The surface this binder covered, on a GIY-YIG nuclease family protein from Rhodospirillales, was made of short helical stretches, glycine-rich loops and aromatic side chains from nearby strands. The binder was a 117-residue nanobody, numbered here sequentially along its chain. All structures and outcomes below were computed, and none was measured.

The target sequence: MSIFSDLSYEELAAGPPQDADWVKSPSGGFYHLLNLDPEEAGLTGVSAVYIIWHAGMRPKWVYVGRAKDLAKALHDLAGNDEIMDREIHGGLFVTWSLVREEFQDGVVSYLIENLEILVDNPEARRNKDLPIPVVIPGN

The starting nanobody: QVQLVESGGGLVQPGGSLRLSCAASRSISDIPWVGWYRQAPGKERESVASHTKGGKAFYADSVKGRFTISRDNAKNTVYLQMNSLKPEDTAVYYCTTPDYDKMEFSWGQGTQVTVSS

Structure prediction before any mutation:
């Protein structure tokens, strides 16, 4: 299945939220960030939008970004204490969408504008691309 | 749906030790995250420690160096070893894991720890 089909950027930005096909494990749950081995999961060289949250008493969205190499991005995040210190709240979980590179900044803009994200991503914050609506992970 | 049951609480003198147990209704090797919380009288429930599958542990600042969380997969149990106990550690202690559909906790009855002379 092709994410976003043949719609143009302009059509996506003006349209209803699109299904982003947020990735789940074969067992049907979302991946736990610290237990995920990105190379074994086949994420080397994978271009994607990703989102991280923590479970717990009051689940919260933690971080949003895009990557040309998702495995590298996830390894770099493991060194980010502002994100990783939130594991204690109930575990950090991650998903991603294989949105084509030309639409990724629009999806990230939408997520940042429509969700309360606890940890700032300065690169994403500087992004001025018109938001592309997507269905949020977990419906 | 996993059920977790706490035990091992009791009365101990300051400076003493206790080991709390968190017994699971299914294999803990499949549980990504298990945490210990505590609630003292008149206070909100607070995080104490967590253990991530694969061995990584996280601790609240107030217990670092005194408490150790661990898993025993063969016994299907998570432990909280509490050393150098202080009166401020007096609380009901709970273990929990998120419901992985809603990503929220549910709570059992807990186990009482009382640190008093």
């Amino acid at each position: 299945m092709s994410i976003f089909s043949d719609l143009s950027y302009e059509e996506l930005a003006a349209g209803p939220p699109q299904d982003a096909d947020w990735v789940k494990s074969p067992s049907g749950g979302f991946y736990h960030l610290l237990n995920l081995d990105p190379e074994e999961a086949g994420l080397t060289g994978v271009s994607a939008v990703y989102i991280i949250w923590h479970a717990g008493m009051r689940p919260k969205w933690v971080y949003v970004g895009r990557a040309k190499d998702l495995a590298k991005a996830l390894h770099d995040l493991a060194g980010n204490d502002e994100i990783m210190d939130r594991e204690i709240h109930g575990g950090l979980f991650v998903t991603w969408s294989l949105v084509r590179e030309e639409f990724q900044d629009g999806v990230v803009s939408y997520l940042i504008e429509n969700l309360e994200i606890l940890v700032d991503n300065p690169e994403a914050r500087r992004n001025k691309d018109l938001p592309i609506p997507v269905v949020i992970p977990g419906n | 749906q996993v059920q977790l049951v706490e035990s091992g609480g009791g009365l101990v003198q300051p400076g003493g030790s206790l080991r709390l147990s968190c017994a699971a209704s299914r294999s803990i090797s499949d549980i990504p995250w298990v945490g210990w919380y505590r609630q003292a009288p008149g206070k909100e429930r607070e995080s104490v420690a967590s253990h991530t599958k694969g061995g990584k542990a996280f601790y609240a600042d107030s217990v670092k160096g005194r408490f150790t969380i661990s898993r025993d997969n063969a016994k299907n149990t998570v432990y909280l070893q509490m050393n150098s106990l202080k009166p401020e550690d007096t609380a009901v202690y709970y273990c929990t894991t998120p419901d992985y559909d809603k990503m929220e906790f549910s709570w059992g009855q807990g186990t009482q720890v009382t640190v008093s002379s």

At the start, the binder's Trp33 lay along target residues Glu87 to Gly91, with Ser50, Thr52 and Phe58 of CDR2 gathered around Glu87 and Ile88. CDR3 reached the target's Ala55 to Pro59 loop. Each new design was made from, and compared with, the best so far, called the working design.

Predicted binding after K53Y/E104D was worse than that of the starting nanobody. In CDR2, Lys53 had made a backbone hydrogen bond to the target's Asn35, whereas tyrosine only rested against it. In CDR3, the shorter Asp104 kept little of the glutamate's contact with target Pro59. The binder's Met103 also lost touch with target Ala55 and Phe93, so the cost may have been spread across both loops.

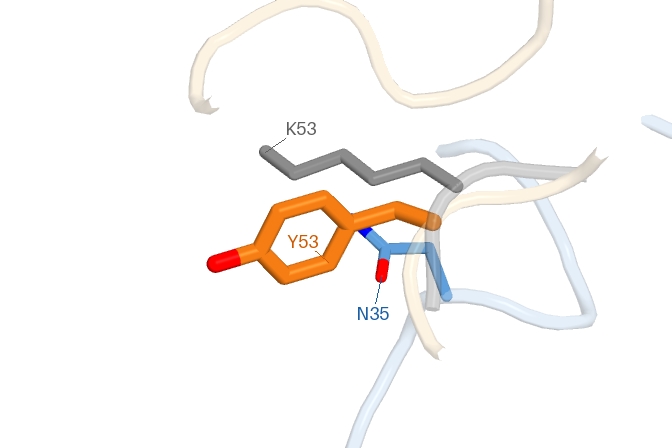
K53Y beside target Asn35, with the old side chain gray, the new one orange and the target blue, as in all the close-ups. Here and below, any dashes link polar atoms that lie close in one sampled model; only those that persist from model to model count as bonds in the text.

The binder with P32Y/F58I was expected to bind far less avidly, and it had no reliable placement on the target. Pro32 in CDR1 had touched the target's His32, while Phe58 had covered Glu87 and Ile88. Isoleucine is hydrophobic too but lacks a flat ring, a possible reason for the loss, though this pair alone could not assign blame.

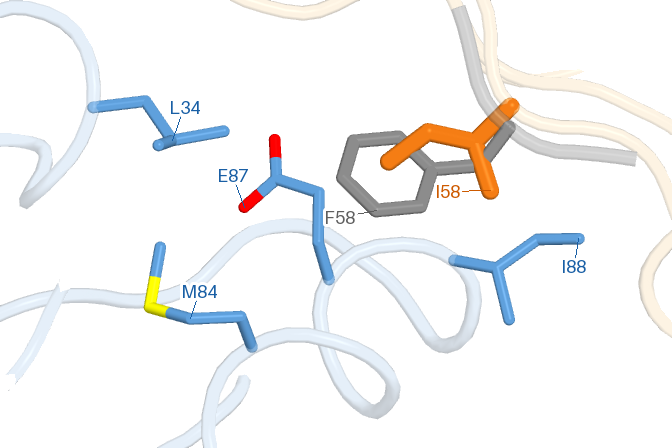
F58I with target Leu34, Met84, Glu87 and Ile88.

In the W33K/T52Y/G54I variant, the modelled hold on the target was far weaker, with no dependable bound structure. Trp33 had spanned the target's Glu87 to Gly91 and hydrogen-bonded to the Glu87 backbone, a job poorly suited to a thin, charged lysine. Tyrosine added bulk where Thr52 had bonded to Glu87, and Gly54 had made no lasting contact.

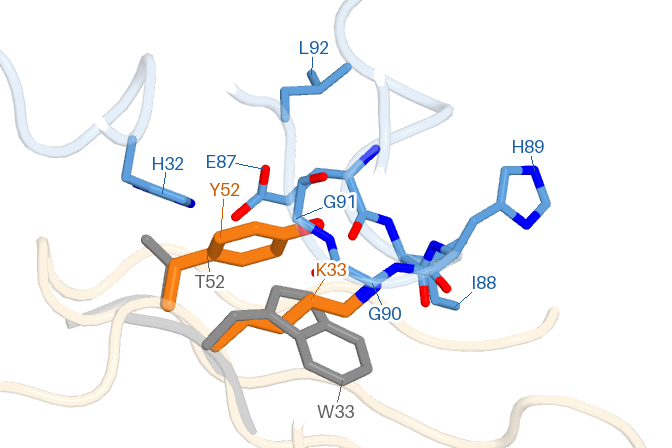
W33K and T52Y laid onto the earlier design's pose, with target His32 and Glu87 to Leu92.

The S50V/G54F variant was predicted to bind far worse, and the model could not settle on a complex. Ser50 had sat against the target's Ile88, where a branched valine may have been too wide. Replacing Gly54 could also have strained CDR2, because glycine allows backbone shapes that other residues resist.

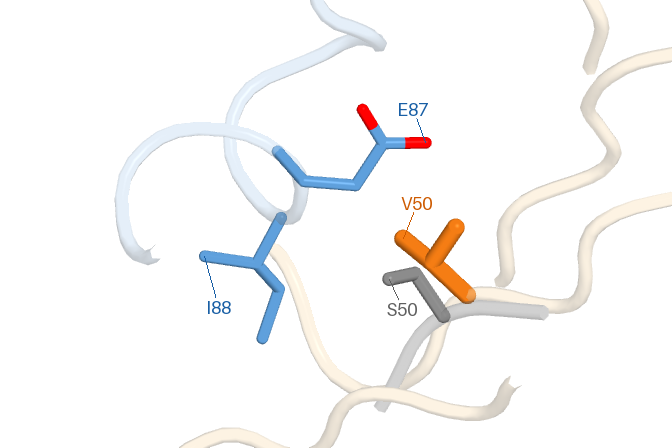
S50V next to target Glu87 and Ile88.

For the binder carrying V34M/Y59L, the computed association was favored over the starting nanobody, and this became the working design. Position 34 in CDR1 had no steady target contact before or after, and position 59 in CDR2 only grazed target Ile88. Elsewhere, the framework's Glu44 gained a salt bridge to target Arg58 and Ser47 a hydrogen bond to target His89, while the binder's Phe105 lost its backbone bond to Gly56. Any benefit was presumably indirect.

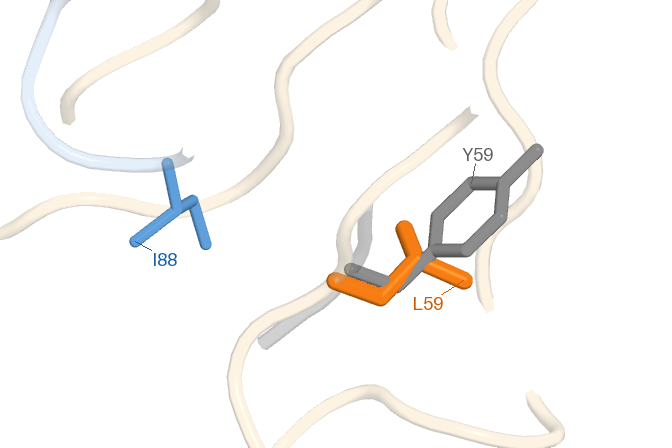
Y59L near target Ile88.

The S50E/E104D change hurt predicted binding badly and left no credible pose. Glutamate put a longer, negatively charged side chain where Ser50 had met the target's hydrophobic Ile88, close to the acidic Glu87. The binder's Glu104 had by now only skimmed target Gly56 and Pro59, which made position 50 the likelier culprit.

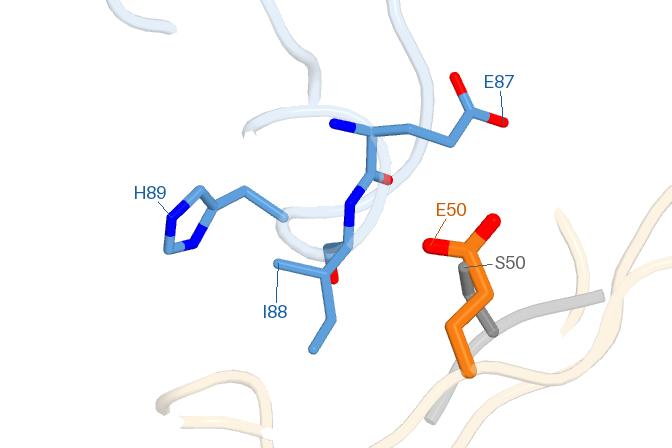
S50E with target Glu87, Ile88 and His89.

Computed binding after T52F/F58W was far worse than that of the working design, and the binder's position became uncertain. Phenylalanine could not replace the hydrogen bond from Thr52 to target Glu87. Tryptophan enlarged a ring that already fitted against target Leu34, Glu87 and Ile88, so crowding was also plausible.

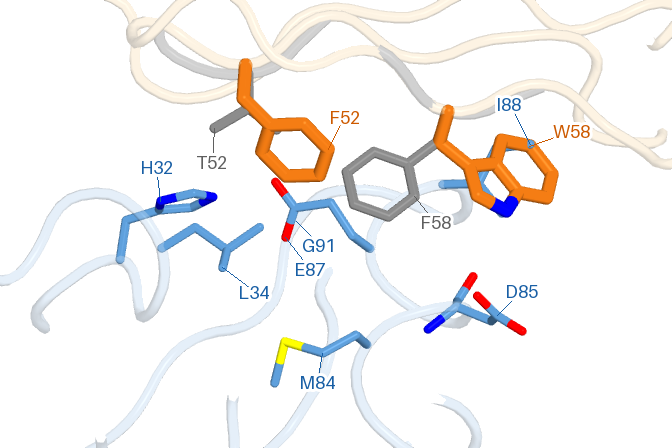
T52F and F58W laid onto the earlier design's pose, with target His32, Leu34, Glu87 and Ile88 among the residues drawn.

The binder with S50Q/L59I/F105V was predicted to bind far less avidly, again without a trustworthy pose. Glutamine lengthened the side chain facing target Ile88, and valine shrank the CDR3 residue that had covered target Gly56, Met57 and Gly90. Leu59 had been only marginally in contact. Since glutamine is neutral, size looked a better explanation than charge for the trouble at position 50.

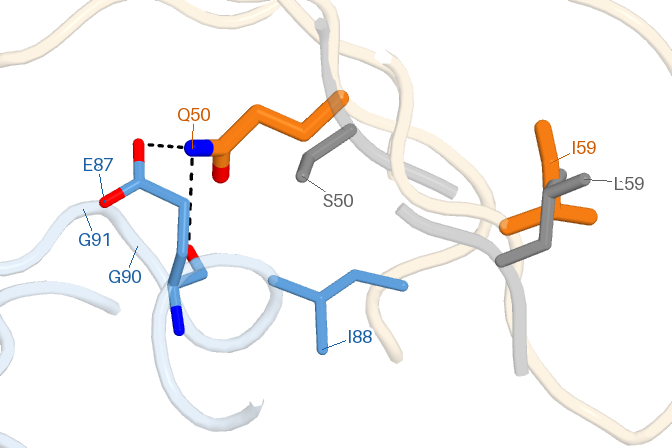
S50Q and L59I with target Glu87, Ile88, Gly90 and Gly91.

In the P32Y/E104L variant, the predicted hold on the target was stronger, and both mutations entered the working design. Tyr32 kept the proline's contact with target His32, reached Asn35 and hydrogen-bonded to Glu87. Leu104 made no stable contact, while the binder's Tyr100 gained contacts with target His32 and Ala55. Tyrosine's longer reach may have helped, and its acceptance here pointed to F58I as the problem in the earlier pair.

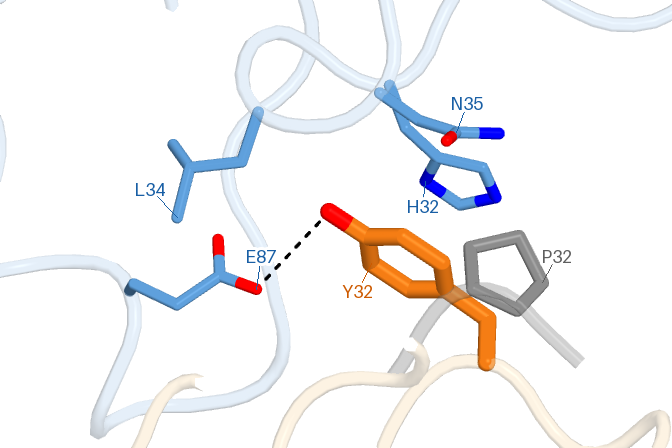
P32Y with target His32, Leu34, Asn35 and Glu87.

The Y32H/Y100F/F105L variant was predicted to bind better still, and it became the working design. The binder's His32 stayed against target His32 and Asn35 but gave up the bond to Glu87. Tyr100 had touched target His32, Ala55 and Phe93 and bonded to the Gly90 backbone, whereas Phe100, lacking the hydroxyl, lay against Gly28. Leu105 kept target Gly56 and traded Met57 for Ala55, and the binder's Lys53 regained its backbone bond to Asn35. These exchanges did not clearly explain the gain.

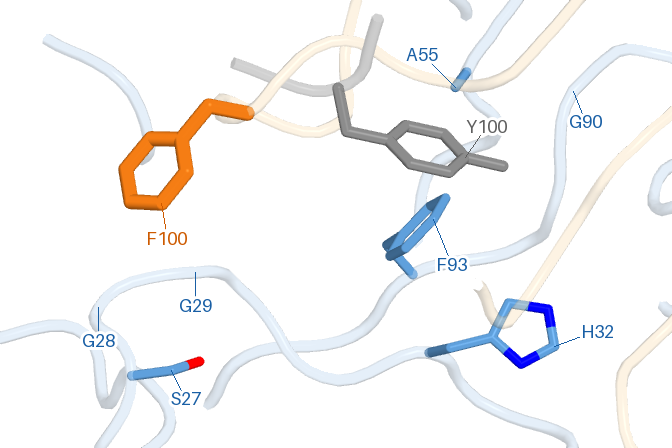
Y100F with target residues including Gly28, His32, Ala55, Gly90 and Phe93.

For the binder carrying K53L/D101N, the modelled association was on par with the working design, which was retained. Leu53 preserved the bond to target Asn35, understandably, as it came from the backbone. Asn101 in CDR3 brushed target Phe30 just as the aspartate had. Neither original charge appeared important.

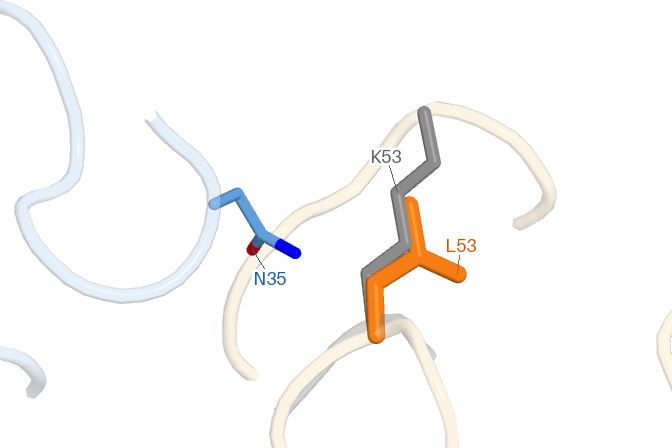
K53L beside target Asn35.

The S50I/K102V change was predicted to hurt binding greatly. Ile50 touched target Gly90 as well as Ile88, but the binder's Trp33 lost its hold on Glu87 and bonded to the Gly90 backbone instead. In CDR3, Val102 kept target Phe93 and added Phe30, yet lost the backbone bond that Lys102 had made to target Trp53. The larger residue at 50 may have pushed the interface out of register.

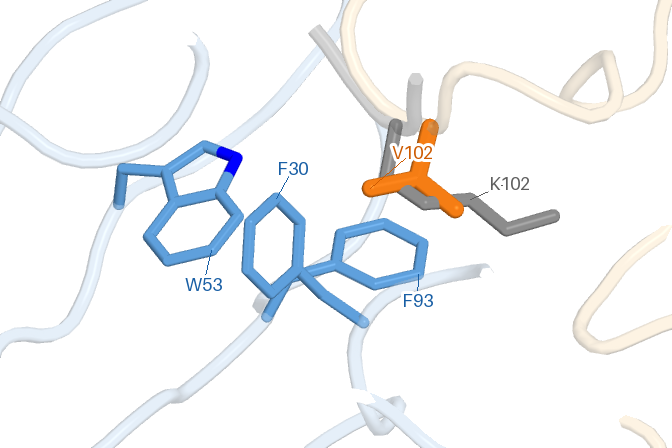
K102V with target Phe30, Trp53 and Phe93.

Predicted binding after L59K/P98E was level with that of the working design, so neither mutation was kept. Lys59 remained at the fringe of target Ile88. In CDR3, Glu98 kept the proline's contact with target Phe93 but not Ala55. Both positions seemed able to accommodate a charge.

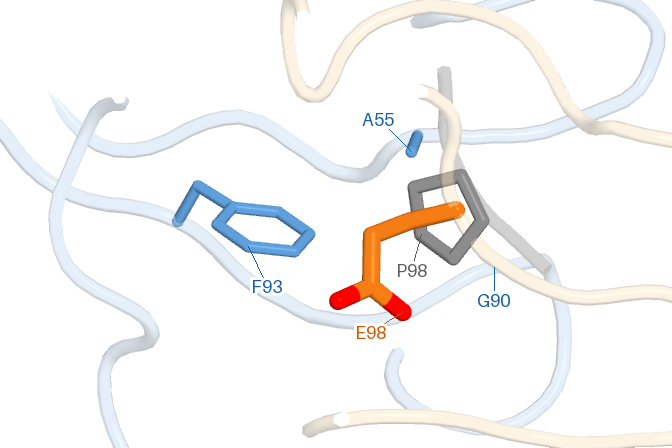
P98E with target Ala55, Gly90 and Phe93.

The binder with T52P/L104R was expected to bind less avidly than the working design. Pro52 touched target Leu34 and Glu87 but had no hydroxyl to hydrogen-bond with Glu87. Leu104 had come to rest against target Pro59, whereas arginine only skirted Ala55 to Arg58, and the salt bridge from the binder's Glu44 to Arg58 disappeared. Both the missing hydroxyl and a positive charge near Arg58 could have contributed.

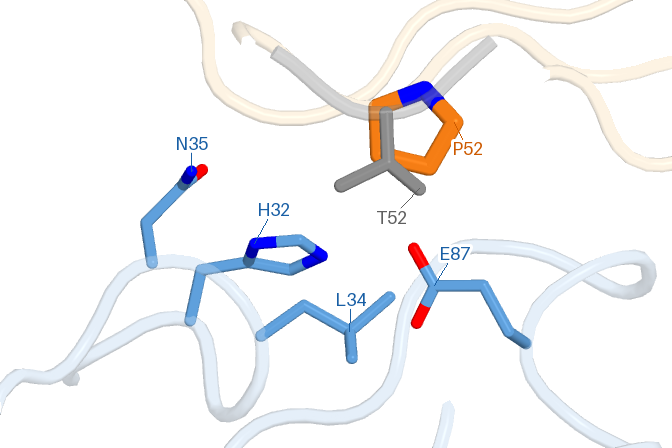
T52P with target His32, Leu34, Asn35 and Glu87.

In the S50M/M103A/L105Y variant, the computed hold was far weaker, and no convincing complex emerged. Met103 had lain against the target's Trp53 and Trp61, rings that suit a long, flexible hydrophobic side chain and that alanine would struggle to reach. Methionine also enlarged position 50 beside target Ile88, and tyrosine added bulk where Leu105 had met Ala55 and Gly56.

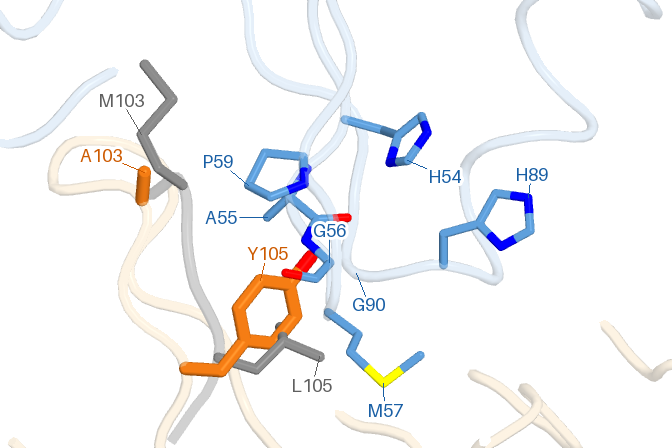
L105Y and M103A laid onto the earlier design's pose, with target residues including Ala55, Gly56, Met57 and Pro59.

The F58A/M103G variant was expected to bind far worse, and its pose was unresolved. It removed the ring that had covered target Leu34, Glu87 and Ile88, along with the side chain that had met target Trp53 and Trp61. Glycine may also have loosened the backbone that bonded to target Gly56.

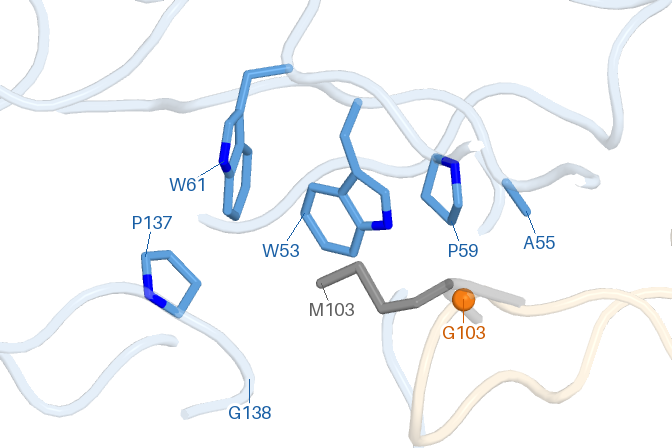
M103G with target residues including Trp53, Ala55, Pro59 and Trp61.

The best design overall was the one reached with Y32H/Y100F/F105L. Relative to the start it carried P32H/V34M/Y59L/Y100F/E104L/F105L, and it was predicted to bind far better, with a confidently modelled interface.

Its sequence: QVQLVESGGGLVQPGGSLRLSCAASRSISDIHWMGWYRQAPGKERESVASHTKGGKAFLADSVKGRFTISRDNAKNTVYLQMNSLKPEDTAVYYCTTPDFDKMLLSWGQGTQVTVSS

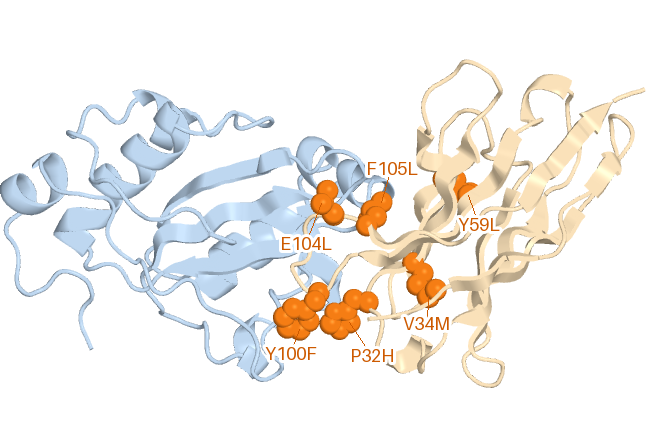
The whole final complex, with the target pale blue, the binder pale orange and the side chains that differ from the start as orange spheres.

The predictions favored a binder that held two parts of this target. Around the target's Glu87 and Ile88, they favored the broad ring of Trp33, a small Ser50, the hydroxyl of Thr52 and a phenylalanine at 58. At the target's Trp53, Gly56 and Trp61, they favored Met103 for its hydrophobic reach and backbone bond, with Lys102 bonding alongside. Framework residues Tyr37, Glu44 and Ser47 added polar links to target His89 and Arg58.

The designs with predicted gains placed a tyrosine or histidine at binder position 32, phenylalanine at 100 and leucines at 104 and 105, while positions 59, 98 and 101 looked tolerant. The changes to avoid were enlarging Ser50, replacing Trp33, Thr52, Gly54 or Phe58, shortening Met103, and putting aspartate or arginine at 104. Because mutations always came in groups, these preferences remain inferences, best supported at position 50, where every replacement belonged to a design predicted to bind far worse.